# Reading a minibinder interface on a methionine sulfoxide reductase

The most distinctive residue of this site was a tryptophan on a target loop, around which side chains from two binder helices gathered. The target was peptide-methionine (R)-S-oxide reductase, an enzyme that repairs oxidized methionine, and the binder was a helical minibinder of 92 residues. Every structure and outcome here reflects how a prediction model saw the interface, and none was measured in a laboratory.

Target sequence: MSKFPAPSQYPVAKSAEEWKSKLTPKEYGVLFNKDTERAGSGEYDKFYPKADEGHFACKACNNPLYSAEAKFNSGCGWPAFDKCYHGSVVTEVDNSWGRRVEILCAKCGGHLGHVFEGERMTPTNERHCVNSASVTFIKGEAPKDVEESKVL

Starting binder: QSLLSREEIKEKILKIMQDFYKERDKEDPNMQLKKYAENPDLISPNDVNQYVYANKDYIAEKLGVSLEELKEAHLELLEERKRLQAAREAAQ

Predicted structure:
């Protein structure tokens, strides 16, 4: 059972019209219509920044989500992270095409992707499989003294 | 009615994924994806699930099947892949 279940209401709430004015059609579709970008197509698929180069934030609301260090090479065709900033990511079960656990931005509810466990690719044993369109890389000093955690 | 059986759809899904890994290995050999192109039994059920969902319209069009036919085959394939992975882990 997830440690961070998705809430009924999010702290950052905007109308569909407001989000569409800020986001490209692709970004809106991924974040708020739960579209999934095609494997291997995303901006951050082959992007591996160093810890001192920046961090990943929600494309919609700029909530900090993942450190650069959390990104790892899974080979799956989407950006992969093995931990998130504590409390930044929430989960919801998705049974539509087989069971998966959806991950969402804790601030705005924007769809990030899905989390898997048990694959043993890194010590956390979690893979957050994230759409590039859901995140933006913020260059510069990353958040300091922020705990990073699993969500399952 | 589609011209493909349920088993043929499952086989072609894996073939499409093998071709995907083959092309990615050419682009980035350091990811070491050639093993998945050569042996689809190594592809995890999580990756099958994510890939097929993300590419369902492409796969359905390419195979000439409905989304419903694809979904049924996918769910069967996914369960088979889960059993294969469990057997492999028990043998390690």
């Amino acid at each position: 059972m997830s440690k961070f279940p998705a809430p009924s209401q999010y702290p950052v709430a905007k109308s569909a019209e407001e989000w569409k004015s800020k986001l490209t059609p692709k970004e809106y579709g991924v974040l708020f219509n739960k579209d999934t970008e095609r494997a291997g197509s995303g901006e951050y698929d082959k992007f591996y920044p160093k810890a001192d180069e920046g961090h990943f934030a929600c494309k919609a609301c700029n909530n900090p989500l993942y450190s650069a260090e959390a990104k790892f090479n899974s080979g799956c065709g989407w950006p992969a992270f093995d931990k998130c900033y504590h409390g930044s990511v929430v989960t919801e079960v998705d049974n539509s095409w087989g069971r998966r656990v959806e991950i969402l931005c804790a601030k705005c509810g924007g769809h990030l992707g899905h989390v898997f466990e048990g694959e043993r690719m890194t010590p956390t044993n979690e893979r957050h499989c994230v759409n590039s369109a859901s995140v933006t890389f913020i260059k510069g000093e990353a958040p300091k003294d922020v705990e990073e955690s699993k969500v399952l | 009615q589609s011209l493909l059986s349920r088993e043929e759809i499952k086989e072609k899904i894996l073939k499409i994924m093998q071709d995907f890994y083959k092309e990615r290995d050419k682009e980035d050999p350091n990811m070491q994806l050639k093993k998945y192109a050569e042996n689809p039994d190594l592809i995890s059920p999580n990756d099958v699930n994510q890939y097929v969902y993300a590419n369902k319209d492409y796969i359905a069009e390419k195979l000439g099947v409905s989304l419903e036919e694809l979904k049924e085959a996918h769910l069967e394939l996914l369960e088979e892949r889960k059993r294969l992975q469990a057997a492999r882990e028990a043998a390690q």

That tryptophan, target W97, lay against binder helices 3 and 4. Helix 3 also ran past target W78, F116 and the loop from T36 to A39, while helix 1 formed salt bridges with target D45 and K46. At each step a script made one or more replacements in the best design so far, called the reference, and the variant was compared with that design.

## Helix 2 and the following loop

Step 1 made the replacement L42Y in a binder loop, and it was computed to be neutral. Neither leucine nor tyrosine kept a lasting contact with the target, so the added ring and hydroxyl apparently had nothing to engage. The starting design remained the reference.

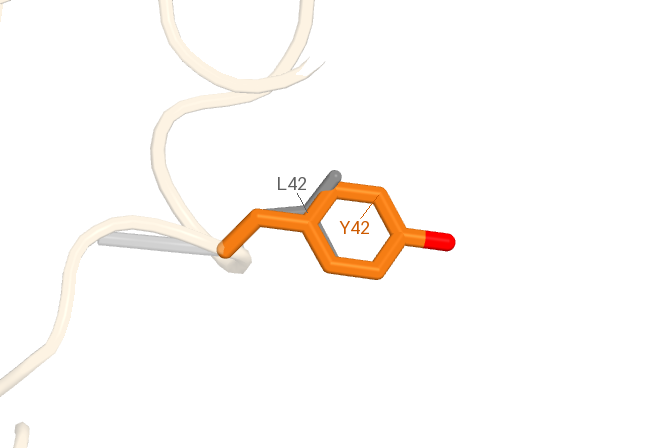
The L42Y replacement, with the old side chain in gray and the new one in orange; target residues, blue in close-ups, are too distant to appear here. The close-ups each come from a single predicted structure, whose polar contacts are dashed; the description keeps to bonds found in a majority of the models.

Step 2 introduced L33V in helix 2, giving a design expected to be a stronger binder. Both side chains rested against target G75, so the contacts did not explain the gain. Glycine leaves its backbone exposed, and the shorter valine may have fitted that surface more comfortably. V33 was carried forward.

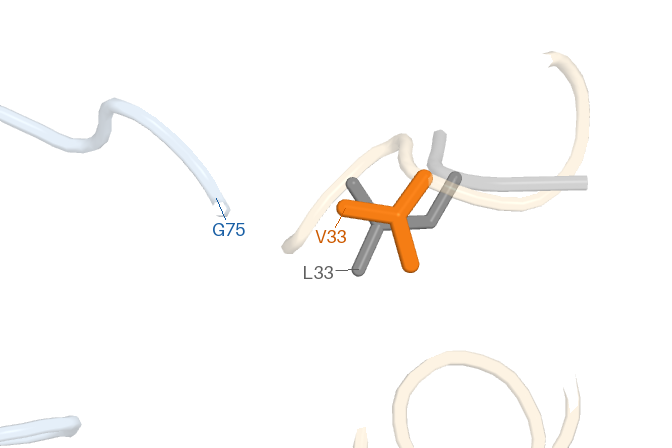
The L33V replacement beside target G75.

## Helix 3 and the center of the site

In step 3, N46L in helix 3 was computed to be unfavorable. Asparagine had lain against target F116 and hydrogen-bonded to target E119. Leucine touched both but could not make the bond, and placing hydrocarbon beside a carboxylate was a plausible cost. Nearby, binder N49 gained hydrogen bonds to target R100 and the R99 backbone, while binder Q50 lost its bond to R100. The reference kept N46.

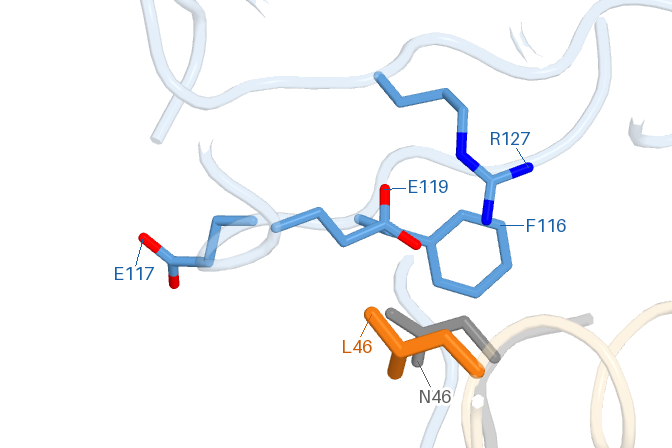
The N46L replacement with target F116, E117, E119 and R127.

Step 4 combined A54G and N55D in helix 3, and the pair was computed to be favorable. Alanine had sat against target T36 and W78, whereas glycine only grazed these and E37. At binder position 55, an asparagine that had brushed target R38 and A39 gave way to an aspartate that formed a salt bridge with R38 and a hydrogen bond to the A39 backbone. Binder F20 also reached target G77.

A carboxylate suits an arginine neighbor, and removing a methyl group may have let the helix settle differently, but this step could not separate the two effects. Both replacements entered the reference.

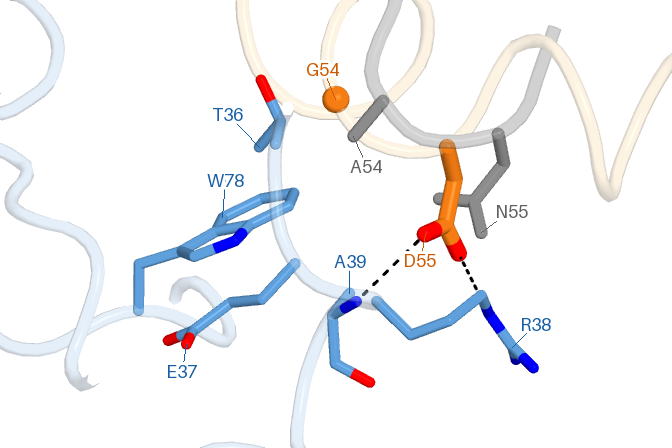
The A54G and N55D replacements with target T36, E37, R38, A39 and W78.

Step 5 made the reversal D55N, and predicted binding was essentially unchanged. Asparagine kept the hydrogen bond to the target A39 backbone but lost the salt bridge with R38, while binder D28 and Q32 gained hydrogen bonds around target N73. The salt bridge therefore seemed dispensable, which pointed to G54 as the likelier source of the preceding gain. D55 stayed in the reference.

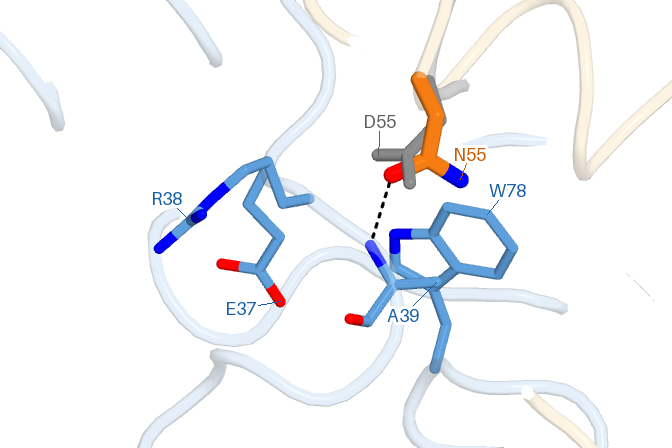
The D55N replacement with target E37, R38, A39 and W78.

Step 6 paired Q50E with G54M, both in helix 3, and the result was expected to be a stronger binder. Glutamate kept the contacts that glutamine had made with target W78, F116 and C129, and added a hydrogen bond to target H114. Methionine pressed against target T36, E37 and W78, which glycine had scarcely reached, and its backbone hydrogen-bonded to T36.

A flexible, sulfur-containing side chain is a good partner for a tryptophan ring, so better filling of this space was one possible explanation, and the bond to histidine was another. E50 and M54 were carried forward together.

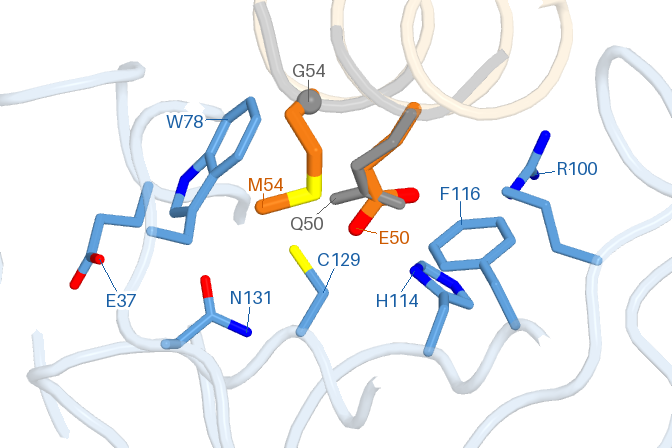
The Q50E and G54M replacements among target E37, W78, R100, H114, F116, C129 and N131.

## The flanks at target K46 and W97

With E27D in helix 1, step 7 was computed to be neutral. Glutamate had both leaned on target K46 and formed a salt bridge with it. The shorter aspartate kept only the salt bridge, suggesting that the extra reach mattered little. The reference retained E27.

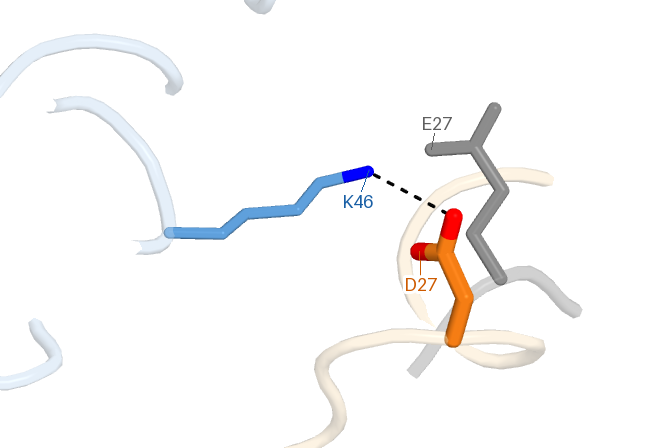
The E27D replacement beside target K46.

Step 8 placed L67Y in helix 4, and the variant was expected to bind about as well as the reference. Tyrosine met target W97 just as leucine had. An aromatic partner apparently added little for a tryptophan already surrounded by binder side chains, and the replacement was not kept.

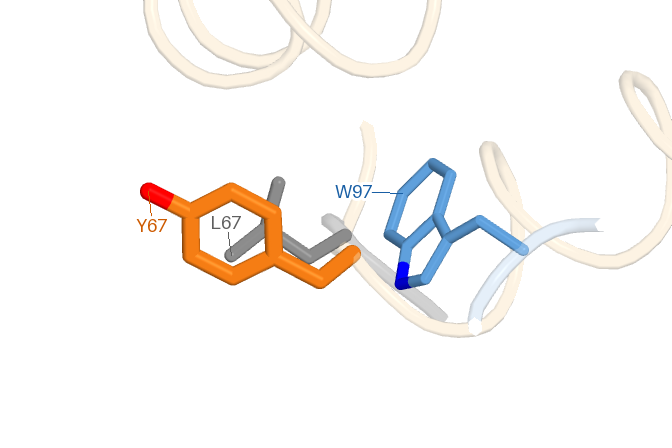
The L67Y replacement beside target W97.

Step 9 joined E38K in helix 2 to L67Q in helix 4, with no appreciable change in predicted binding. Binder position 38 had no stable contact with the target under either charge. Glutamine at position 67 still lay against target W97, so a strictly hydrophobic side chain did not seem necessary there. Neither replacement was adopted.

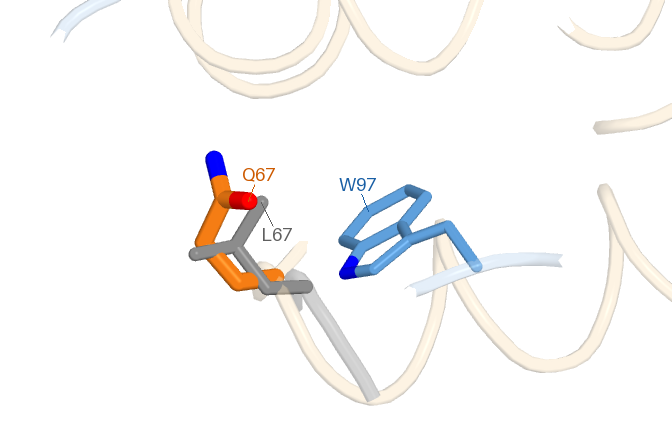
The L67Q replacement beside target W97.

In step 10, S44L in the loop before helix 3 and L67I in helix 4 were together computed to be unfavorable. Serine had lightly touched target E119, and leucine made no lasting contact, while isoleucine stayed against target W97. Elsewhere, binder V33 left target G75, and binder D47 lost its salt bridge with target R127.

Serine often stabilizes the start of a helix, and isoleucine, branched near the backbone, suits helices less well than leucine. Either replacement could thus have shifted the binder, and both were discarded.

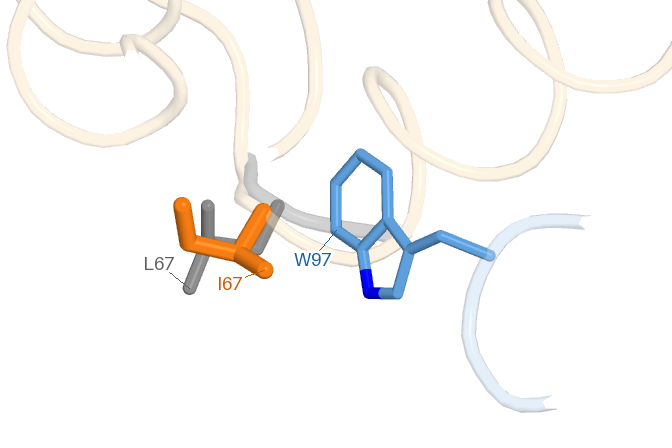
The L67I replacement beside target W97.

## The strand surface and the loop after helix 1

Step 11 made Y53M in helix 3, yielding what was expected to be a weaker binder. Tyrosine had spanned target W97, R100 and H114, whereas methionine reached only W97 and R100. Binder N49 also lost its hydrogen bond to R100, although binder E50 gained a salt bridge there. The broad ring with its polar tip may have suited this partly charged surface better than a flexible nonpolar chain did. Y53 was retained.

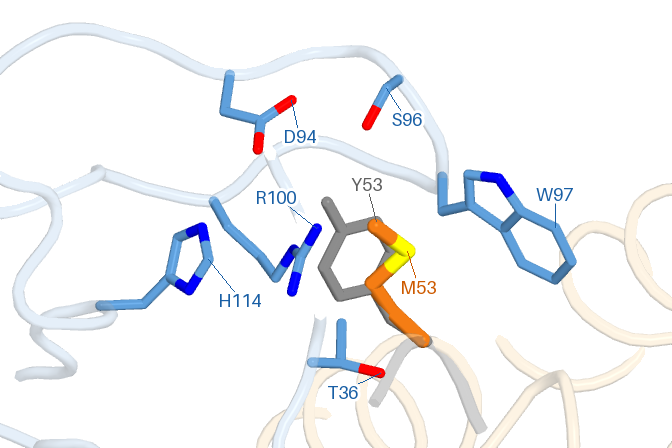
The Y53M replacement with target T36, D94, S96, W97, R100 and H114.

Step 12 combined M31S, in the loop after helix 1, with E50Q in helix 3, and the computed effect was neutral. Serine gave up the contact that methionine had made with target K46. Glutamine preserved the contacts of glutamate, including the hydrogen bond to target H114, so a charge at position 50 appeared unnecessary. This made M54 the likelier contributor in step 6, although the accompanying M31S left some doubt. The reference did not change.

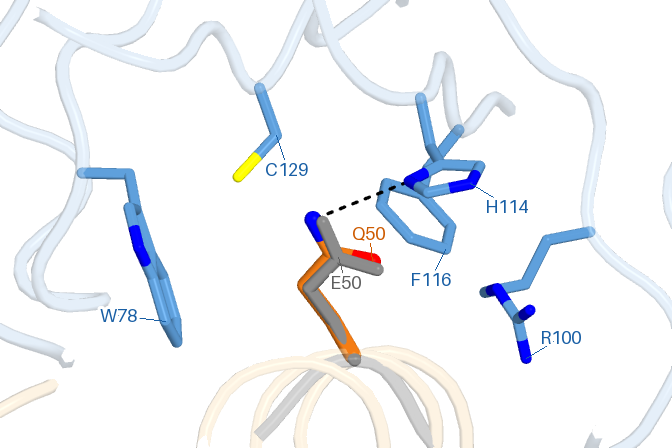
The E50Q replacement with target W78, R100, H114, F116 and C129.

The replacements of step 13, M31V in the same loop and Y53E in helix 3, left expected binding about level with the reference. Valine, like serine, failed to hold target K46. Glutamate at position 53 lost target H114 but stayed against W97 and R100, forming a salt bridge with the arginine.

Methionine had also lost H114, so that loss alone could hardly explain step 11. Charge pairing with R100 may have supplied a compensation that methionine lacked, though Y53E was not tested alone. Neither replacement was carried forward.

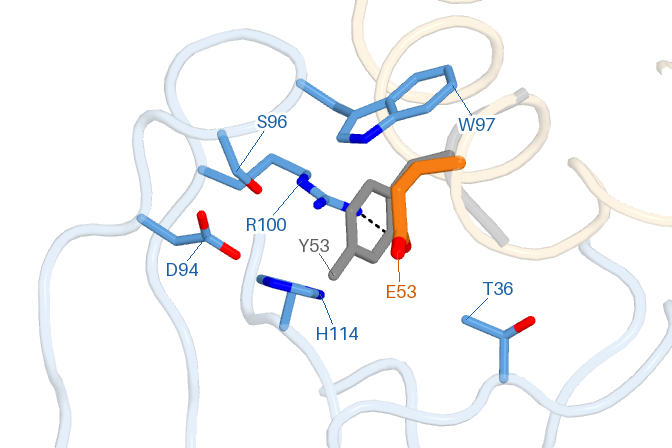
The Y53E replacement with target T36, D94, S96, W97, R100 and H114.

Step 14 tested N30S, also in the loop after helix 1, and it was computed to be neither favorable nor unfavorable. The asparagine backbone had hydrogen-bonded to target N73, which serine only skimmed. That bond had also vanished in several other neutral variants, so it probably contributed little. N30 remained.

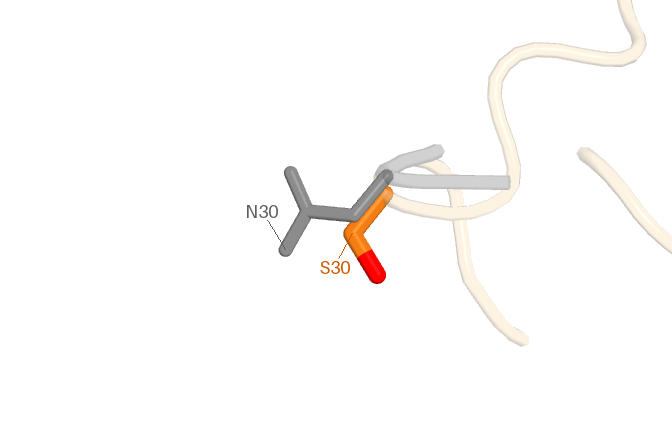
The N30S replacement, with no target residue near enough to be drawn.

In step 15, E50L in helix 3 gave a design expected to bind much like the reference. Leucine fitted against target W78, H114, F116 and C129 without the hydrogen bond to H114. Glutamate, glutamine and leucine had now served similarly, suggesting that occupying this largely aromatic pocket counted for more than polarity. The reference kept E50.

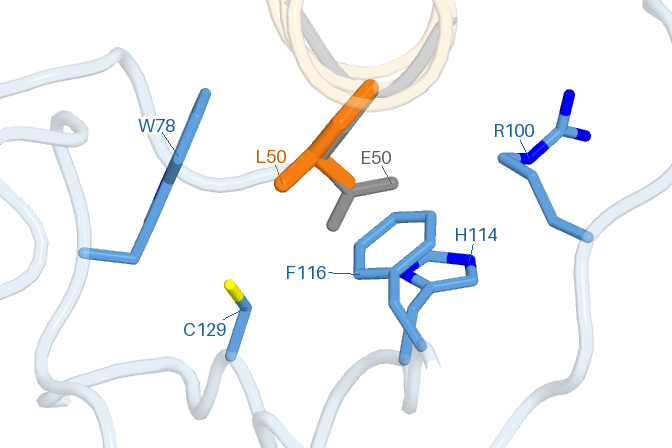
The E50L replacement with target W78, R100, H114, F116 and C129.

## The face of helix 1

Step 16 brought F20P and E27A into helix 1, a combination computed to be strongly unfavorable. Phenylalanine had covered target A39, C76 and G77, and glutamate had paired with target K46. Neither new residue maintained contact with the target. Binder D28 took over a salt bridge with K46, but binder R24 and V33 lost their hold on target G75, and the more distant D47 parted from target R127.

Proline lacks the backbone amide hydrogen that a helix needs, so distortion of helix 1 may have compounded the loss of the aromatic ring. The cost could not be divided between the replacements, and neither was kept.

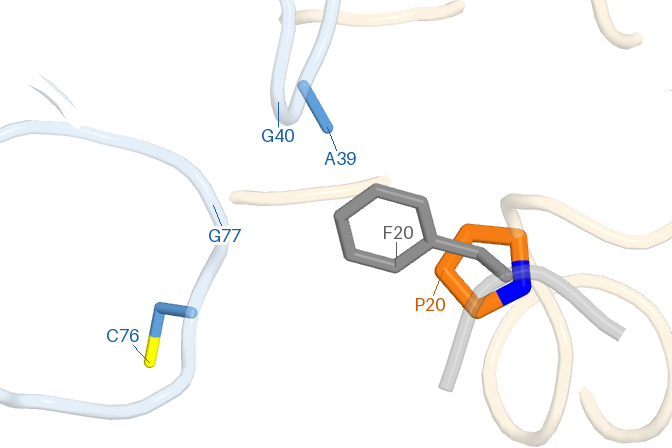
The F20P replacement with target A39, G40, C76 and G77.

## The whole interface

The best design overall was the reference established in step 6. It differed from the start by L33V, Q50E, A54M and N55D, and it was expected to be a far stronger binder, with a confidently predicted interface.

Final binder: QSLLSREEIKEKILKIMQDFYKERDKEDPNMQVKKYAENPDLISPNDVNEYVYMDKDYIAEKLGVSLEELKEAHLELLEERKRLQAAREAAQ

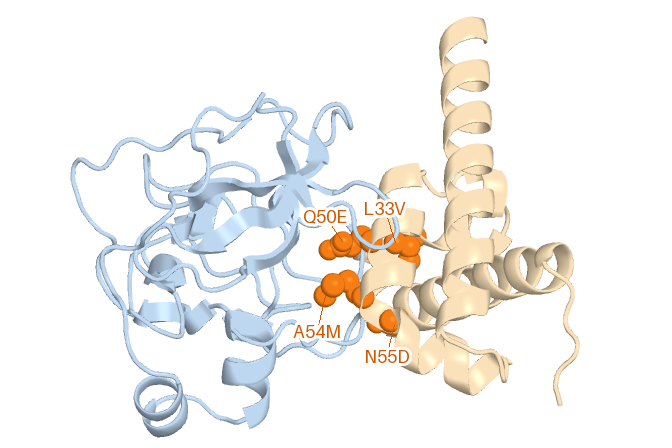
The whole final complex, with the target in pale blue, the binder in pale orange and the side chains that differ from the start as orange spheres.

The predictions favored an interface centered on binder helix 3. Methionine at position 54, against target T36, E37 and W78, belonged to the best design, although glycine had also seemed preferable to alanine, so size alone gave no rule. Position 46 favored a hydrogen-bonding asparagine over leucine beside target E119. Position 53 favored tyrosine over methionine, with glutamate apparently tolerated beside target R100. Position 50 accepted polar or nonpolar side chains of medium size, and position 55 accepted aspartate or asparagine, both bonding to the target A39 backbone.

Around that center, the favored design enclosed target W97 between helices 3 and 4, set valine rather than leucine at position 33 against target G75, and kept F20 along with an acidic residue at position 27 facing target K46. Binder positions 30, 31, 38 and 42 tolerated the replacements tried, and position 67 accepted tyrosine or glutamine. The predictions argued against the nonpolar replacements N46L and Y53M, against S44L with L67I, and most strongly against putting proline in place of F20 while removing the charge at position 27.